Biochemist: What should a binder do with an exposed tryptophan on a strand, edged by a charged loop? That is the landmark on this target, an alkaline proteinase inhibitor/Omp19 domain protein from Rubellimicrobium.
Target sequence: MRVAALLLLLATPAMAEVPGGDWIPLGPEEFEALVEGRTLTYAPEGGEVWGVERFEPGRRVTWMRLDGECLKGRWFPDGTSDAPQVCFSYEDGSGPFCFLFYRDGEAILSTALDGSDPELSTDAAPDLAGLSCDWLGA
Starting 87-residue minibinder: PPGGPTAAQKLGIAIYHEILRAKRAGLTSEEEVERFAREAREYALELFAEYMAEATSEQEREDIRRALEKSLARIQEAYEELLEALR

In silico complex, binder last:
């Protein structure tokens, strides 16, 4: 009862971490069911939305970065059942870009494969959901 | 999504959000619209200076210059739209 716990906090700043608690990566069927038909924002933790992605039938996507880029693409599963990845490739030849995805109610969280760079995705508000490649000048 | 944004893209995205906030704010006076435009331009120039100081190639610097030019044009367009809406 004498020496209290202290300073077990120094060890983990540079190591990638999977989000805690109820963070189990989504498998491809779960991801598909969660995203299909939605237009989702992407925002880094603590940051602002930088793009939106419309999830379309046939695992197709339309990506719209808010500074004007518009890309058509598709997503596909990769990895293993222990580390299921969701990857994106675009018609300009970019990709694949692969992530771990997690569900938090209606929200979706994603990280790089090493657990870094968390981003939050939620349903786009109408003014962002109405974006299209036409207005972006694509 | 693709990989995360470059500095030039971050500048353009930041200014998009300033414009969106102004459009959502329901500005009711010419003074408020003028303040939006002035402050948005100042912010674009701050980001420009920051990103130019960090840039490591001529291509990156050129991209940042183009992002500034495009952003200033978007601010001017939003300014004119917001003024017209006061009528």
């Amino acid at each position: 009862m004498r020496v209290a716990a202290l300073l077990l906090l120094l060890a983990t700043p540079a190591m990638a971490e999977v989000p805690g608690g109820d963070w189990i990566p989504l498998g491809p069927e779960e991801f598909e069911a969660l995203v299909e038909g939605r237009t989702l924002t992407y925002a880094p933790e603590g940051g602002e939305v930088w793009g939106v992605e419309r999830f379309e039938p046939g695992r197709r996507v339309t990506w719209m970065r808010l500074d004007g880029e518009c890309l058509k693409g598709r997503w596909f599963p990769d990895g293993t059942s222990d580390a299921p990845q969701v990857c994106f490739s675009y018609e300009d030849g970019s990709g694949p870009f692969c992530f771990l995805f997690y569900r938090d109610g209606e929200a979706i969280l994603s990280t790089a494969l090493d657990g870094s760079d968390p981003e939050l995705s939620t349903d786009a508000a109408p003014d962002l959901a109405g974006l299209s490649c036409d207005w972006l000048g694509a | 999504p693709p990989g995360g944004p470059t500095a030039a893209q971050k500048l353009g995205i930041a200014i998009y959000h300033e414009i969106l906030r102004a459009k959502r704010a329901g500005l009711t006076s010419e003074e408020e619209v003028e303040r939006f435009a002035r402050e948005a331009r100042e912010y674009a120039l701050e980001l420009f200076a920051e990103y130019m100081a960090e840039a490591t190639s001529e291509q990156e610097r050129e991209d940042i210059r183009r992002a500034l030019e495009k952003s200033l044009a978007r601010i001017q367009e939003a300014y004119e739209e917001l003024l017209e809406a006061l009528r």

Structural biologist: That tryptophan is W50. The binder's P5, in its N-terminal loop, and I13, on helix 1, both pack against it. Further along helix 1, the binder meets the target's L66 loop and C-terminal helices. Bear in mind that the structures and the binding effects we discuss are all computed; none has been measured.

Biochemist: Start on helix 1. Y16 packs on the target's L66 and L128, and R24 forms a salt bridge with D127. Should I expect Y16H plus R24L to boost binding?

Structural biologist: No, expect a steep decline; the current lead stays. The mutant has no reliable predicted pose, so there are no new contacts to compare. Leucine cannot replace arginine's charge opposite D127, which may contribute, but the edits aren't separated.

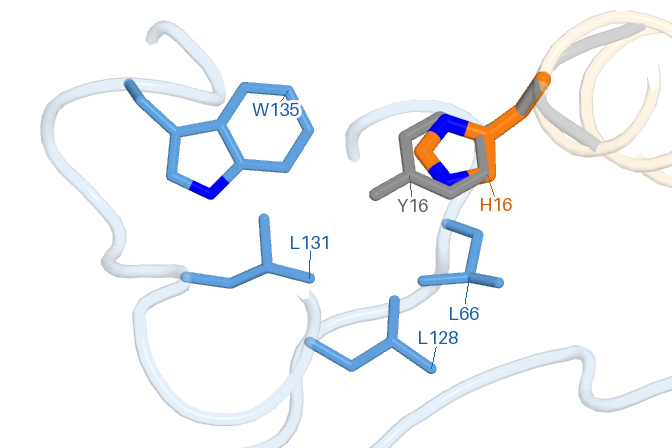
Y16H laid onto the earlier design's pose, near target residues L66, L128, L131 and W135; old side chain gray, new one orange, target residues blue. These views use one predicted model apiece and draw its polar contacts as dashes; the text follows the consensus of the predictions, so the two can differ.

Biochemist: Next, G3L with I13H. G3 only grazes W50 and F97, while I13 packs on W50, R65, L66 and D67. Is binding impaired?

Structural biologist: Yes, severely, by prediction, so the lead is unchanged. Again the model settles on no trustworthy pose. Histidine is more polar than isoleucine, a likely poor match for W50 and L66, though G3L could share the blame.

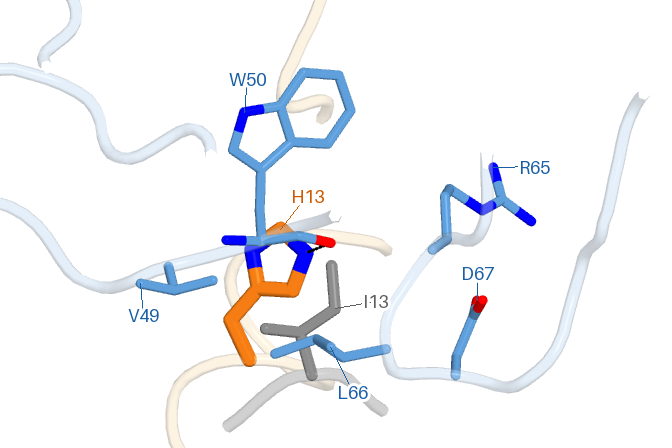
I13H beside target residues V49, W50, R65, L66 and D67.

Biochemist: Q9 packs on R65 and D67. H17 packs on E48 and L66 and hydrogen-bonds to the backbone of V49. If Q9Y and H17M were the only differences from the current lead, would binding remain the same?

Structural biologist: No, it would fall sharply, according to the prediction, and the lead stands. No dependable pose emerges here either. Methionine's side chain can't make histidine's hydrogen bond to V49, one plausible cause among two edits.

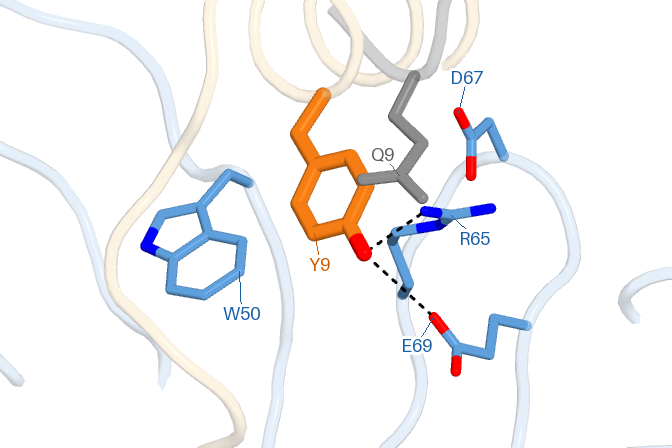
Q9Y beside target residues W50, R65, D67 and E69.

Biochemist: Take the very first residue. P1 packs among Y42, W63, F88 and F99, and R21 on helix 1 pairs with E48. How would a mutant with P1V and R21N fare?

Structural biologist: Likely worse than the current lead, which we keep. The predicted pose is a different one, and neither V1 nor N21 holds a steady target contact. Asparagine lacks the charge to pair with E48, but that alone needn't explain a changed pose.

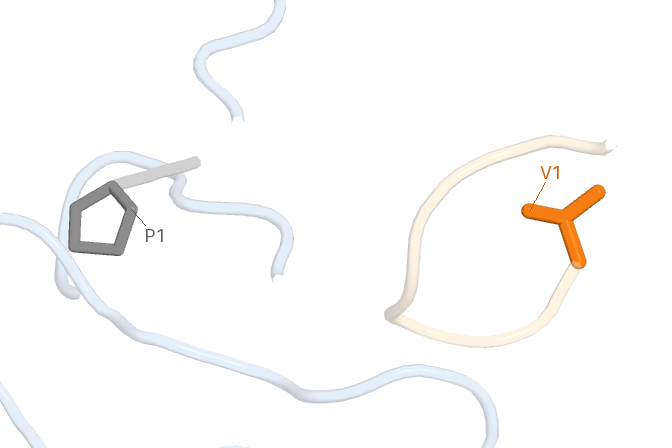
P1V, with the old binder laid onto the new pose and no target residue close enough to be drawn.

Biochemist: Now G4R and E77R. G4 just brushes W50, and E77, on helix 3, has no steady contact. How is the favourability of binding affected?

Structural biologist: It is predicted to go up, by a large margin, so both edits are carried forward. Yet R4 only grazes S116 and R77 touches nothing steadily. Elsewhere, the binder's R74 gains a hydrogen bond to the backbone of L66. Those contacts don't explain so large a gain, nor show which edit matters.

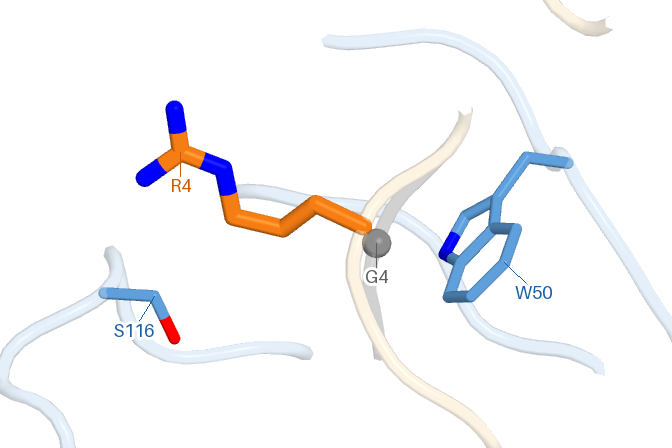
G4R beside target residues W50 and S116.

Biochemist: From that new lead, consider P2T and Y16F. P2 packs on W63, Y90 and F97; Y16 still sits on L66 and L128. Do they strengthen the binder's hold?

Structural biologist: Yes, the hold is predicted to be stronger, and this mutant becomes the current lead. T2 keeps its packing and adds a hydrogen bond to W63. F16 now reaches L131 and W135 as well as L66 and L128. Losing tyrosine's polar hydroxyl probably suits that greasy patch, though the edits came together.

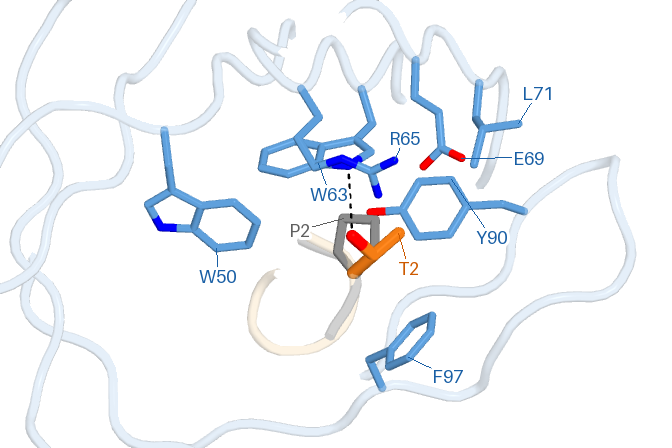
P2T beside target residues W50, W63, R65, E69, L71, Y90 and F97.

Biochemist: Should I expect T2P, which restores the proline, together with F16M to boost binding? T2 has its W63 hydrogen bond and packing, and F16 its four hydrophobic neighbours.

Structural biologist: No, a decline is expected, and the lead remains. P2 still packs on W63, Y90 and F97 but loses the hydrogen bond, while M16 merely skims L66. Methionine has no aromatic ring to offer W135, a likely part of the loss.

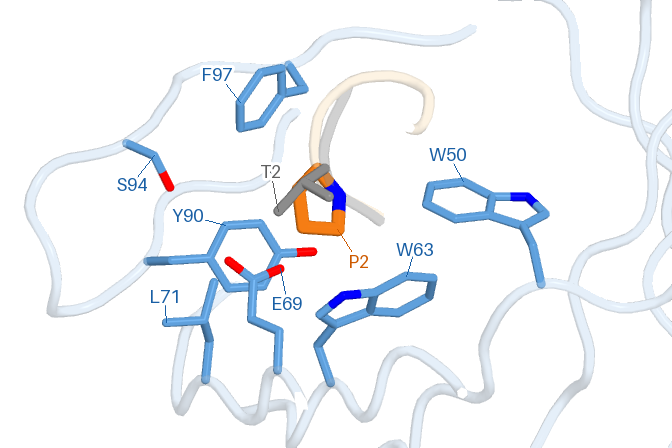
T2P beside target residues W50, W63, E69, L71, Y90, S94 and F97.

Biochemist: H17 now packs on E48 and V49 and keeps its hydrogen bond to V49's backbone. R24 still pairs with D127. Is binding impaired by H17R with R24K?

Structural biologist: Yes, badly, by prediction; neither edit is kept. Oddly, R17 pairs with E48 and retains the V49 hydrogen bond, and K24 still pairs with D127. But R21 loses its own bridge to E48, so one arginine may simply displace another. That hardly accounts for the size of the drop.

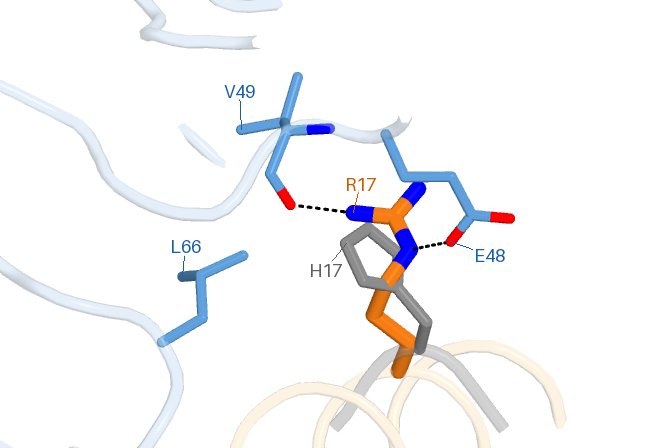
H17R beside target residues E48, V49 and L66.

Biochemist: Suppose G12E and H17Y were the only changes to the current lead. G12 barely meets L66 and D67, and H17 is as before. Would binding remain the same?

Structural biologist: No, it would decrease greatly, the prediction says, so the lead holds. Y17 keeps the V49 backbone hydrogen bond and packs on E48 and L66. E12, however, lies against D67, and two negative charges there probably repel. The pairing leaves H17Y's share unknown.

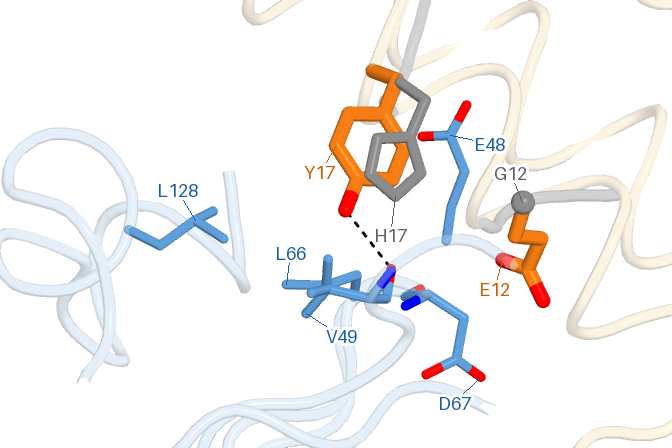
H17Y and G12E beside target residues E48, V49, L66, D67 and L128.

Biochemist: What of P5L with R24K? P5 packs on W50, and R24 has its D127 bridge. How would that mutant fare?

Structural biologist: Likely on par with the current lead, so nothing changes. L5 packs on W50 and also R65, and K24 keeps the salt bridge. Lysine carries the same charge as arginine, which probably helps it stand in. T2's hydrogen bond to W63 and R4's salt bridge with E119 both disappear, without a clear predicted cost.

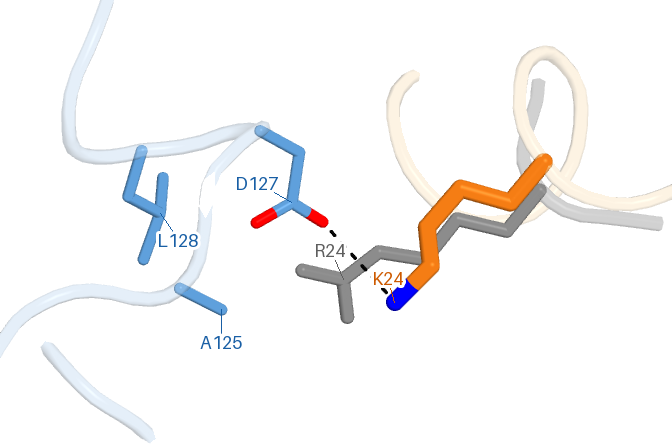
R24K beside target residues A125, D127 and L128.

Biochemist: Now F16L and R24E, one at the L66, L128, L131 and W135 patch, the other at D127. What happens to binding favourability?

Structural biologist: It is predicted to go down, leaving the lead in place. L16 keeps L66 and W135 but loses L128 and L131. E24 sits near D127 with the same negative charge, so repulsion is a likely contributor, alongside the reduced packing.

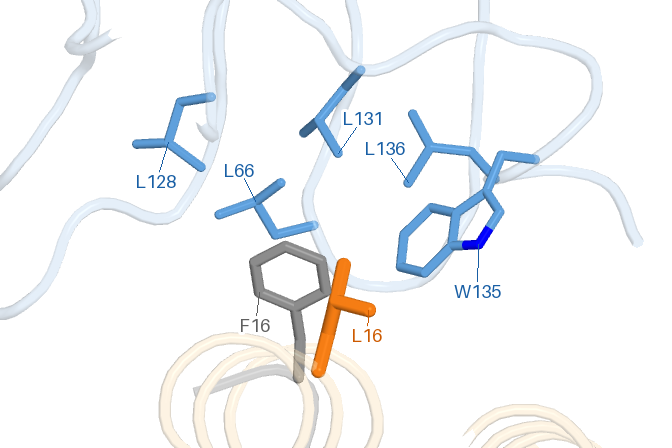
F16L beside target residues L66, L128, L131, W135 and L136.

Biochemist: In the current lead, R4 forms a salt bridge with E119, packs on it, and hydrogen-bonds to D117's backbone. G3 still only grazes W50 and F97. Do G3Q and R4I strengthen the hold?

Structural biologist: No, it is predicted to stay roughly where it was, and the lead is retained. Q3 packs on F97 and I4 on D117, while the E119 bridge goes and P1 loses W50. The new packing may offset the lost charge pair.

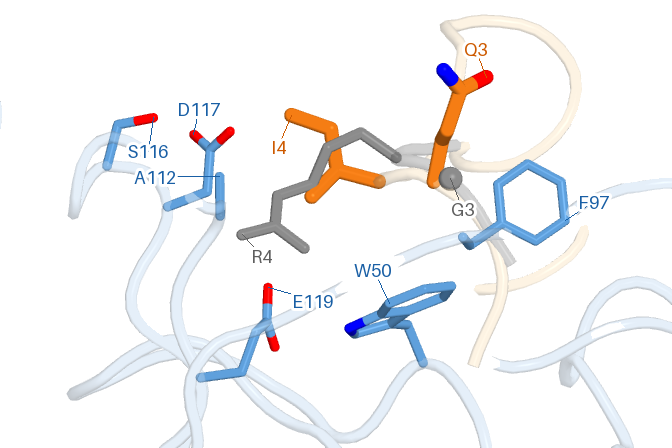
R4I and G3Q beside target residues W50, F97, A112, S116, D117 and E119.

Biochemist: P1 in this lead packs on Y42, W50, W63, F88 and F99. Should I expect P1W, with G3F, to boost binding?

Structural biologist: No, expect a severe decline, with the lead untouched. W1 still meets Y42, F88 and F99, but swaps W50 and W63 for E53, F101, S110 and S121. F3 only grazes its neighbours, and T2 loses its hydrogen bond to W63. Tryptophan is probably too bulky for proline's place, though G3F adds bulk too.

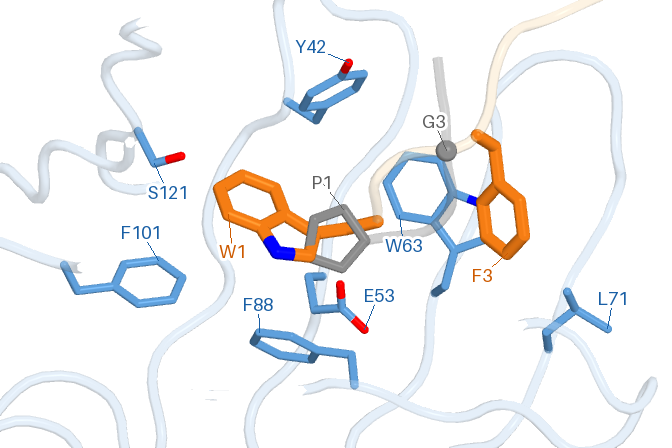
P1W and G3F beside target residues Y42, E53, W63, L71, F88, F101 and S121.

Biochemist: A subtler one: I13L, alongside G3R. I13 packs on W50, L66 and D67. Is binding impaired?

Structural biologist: Yes, it is predicted to be worse, so I13 and G3 stay. L13 packs on the same three residues, and R3 gains F97. Meanwhile P1 loses W50 and H17 loses V49. Leucine is the same size but branches differently, so shape may matter; G3R is an equally open suspect.

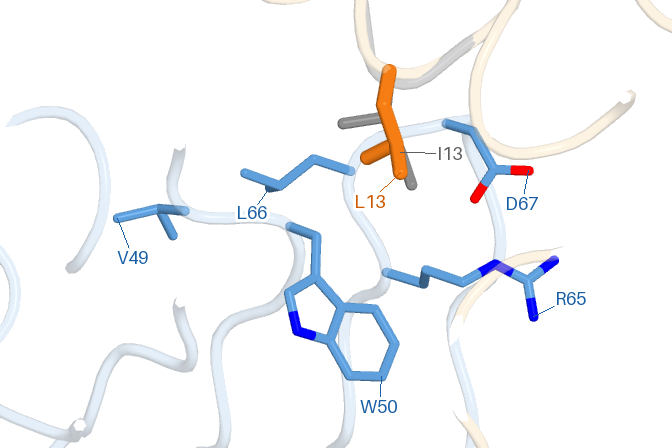
I13L beside target residues V49, W50, R65, L66 and D67.

Biochemist: If only Q9L and H17S separated a mutant from the current lead, would binding remain the same? Q9 packs on R65 and D67; H17 on E48 and V49, with its backbone hydrogen bond.

Structural biologist: No, a large decrease is predicted, and the lead survives. L9 adds W50 to its packing, but S17 has no steady contact and the pose shifts. R21 and R24 both lose their salt bridges. Serine is probably too small to replace histidine there.

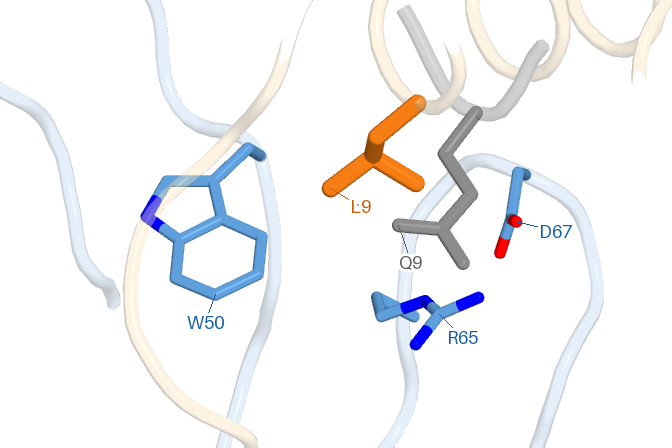
Q9L beside target residues W50, R65 and D67.

Biochemist: And R4L with R21K? R4 has its D117 and E119 contacts, R21 its bridge to E48. How would the mutant fare?

Structural biologist: Likely on par with the current lead, so no replacement. L4 barely meets D117 and E119, and K21 has no steady contact, although its positive charge remains. Those two salt bridges therefore look less essential than they appear.

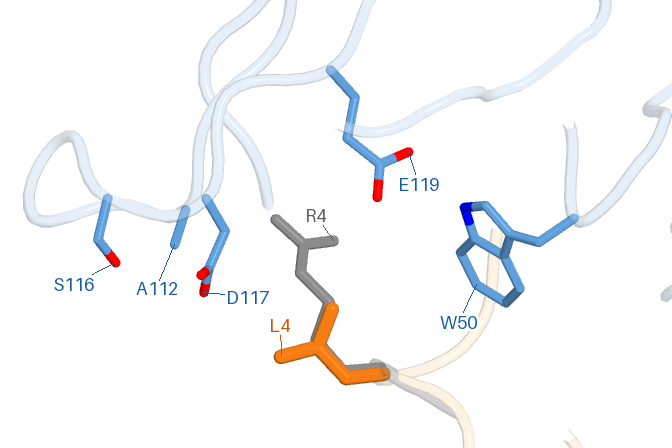
R4L beside target residues W50, A112, S116, D117 and E119.

Biochemist: Which design stands at the end, then?

Structural biologist: The one carrying G4R, E77R, P2T and Y16F, predicted to bind far better than the start.
Final binder: PTGRPTAAQKLGIAIFHEILRAKRAGLTSEEEVERFAREAREYALELFAEYMAEATSEQEREDIRRALEKSLARIQRAYEELLEALR

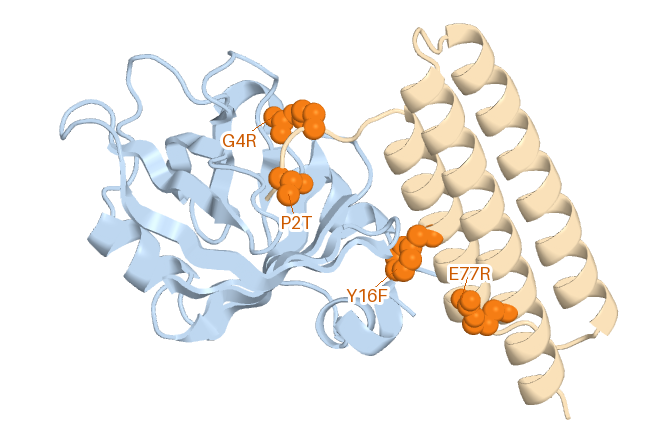
The whole final complex, target pale blue and binder pale orange, with side chains that differ from the start as orange spheres.

Biochemist: So what does this target want from a binder?

Structural biologist: The predictions favor a compact proline at position 1, among Y42, W50, W63, F88 and F99; both valine and tryptophan came in losing pairs. Position 2 can be threonine, packed by W63, Y90 and F97, though its hydrogen bond isn't clearly essential. At 13, keep isoleucine against W50 and L66.

At 16, they favor phenylalanine for L66, L128, L131 and W135; histidine, methionine and leucine all sat in weaker mutants. At 17, keep histidine by E48 and V49: methionine, arginine, tyrosine and serine all accompanied large losses, though never alone. Q9 was changed only alongside H17, so its own role is unresolved.

Position 24 wants a positive charge facing D127; lysine seems tolerable, while leucine and glutamate came in losing pairs. Avoid acids near D67 or D127. Positions 4 and 21 look more forgiving: isoleucine or leucine at 4, and lysine at 21, came at no clear predicted cost. Why G4R and E77R together helped so much remains open, as does whether any of these designs really binds.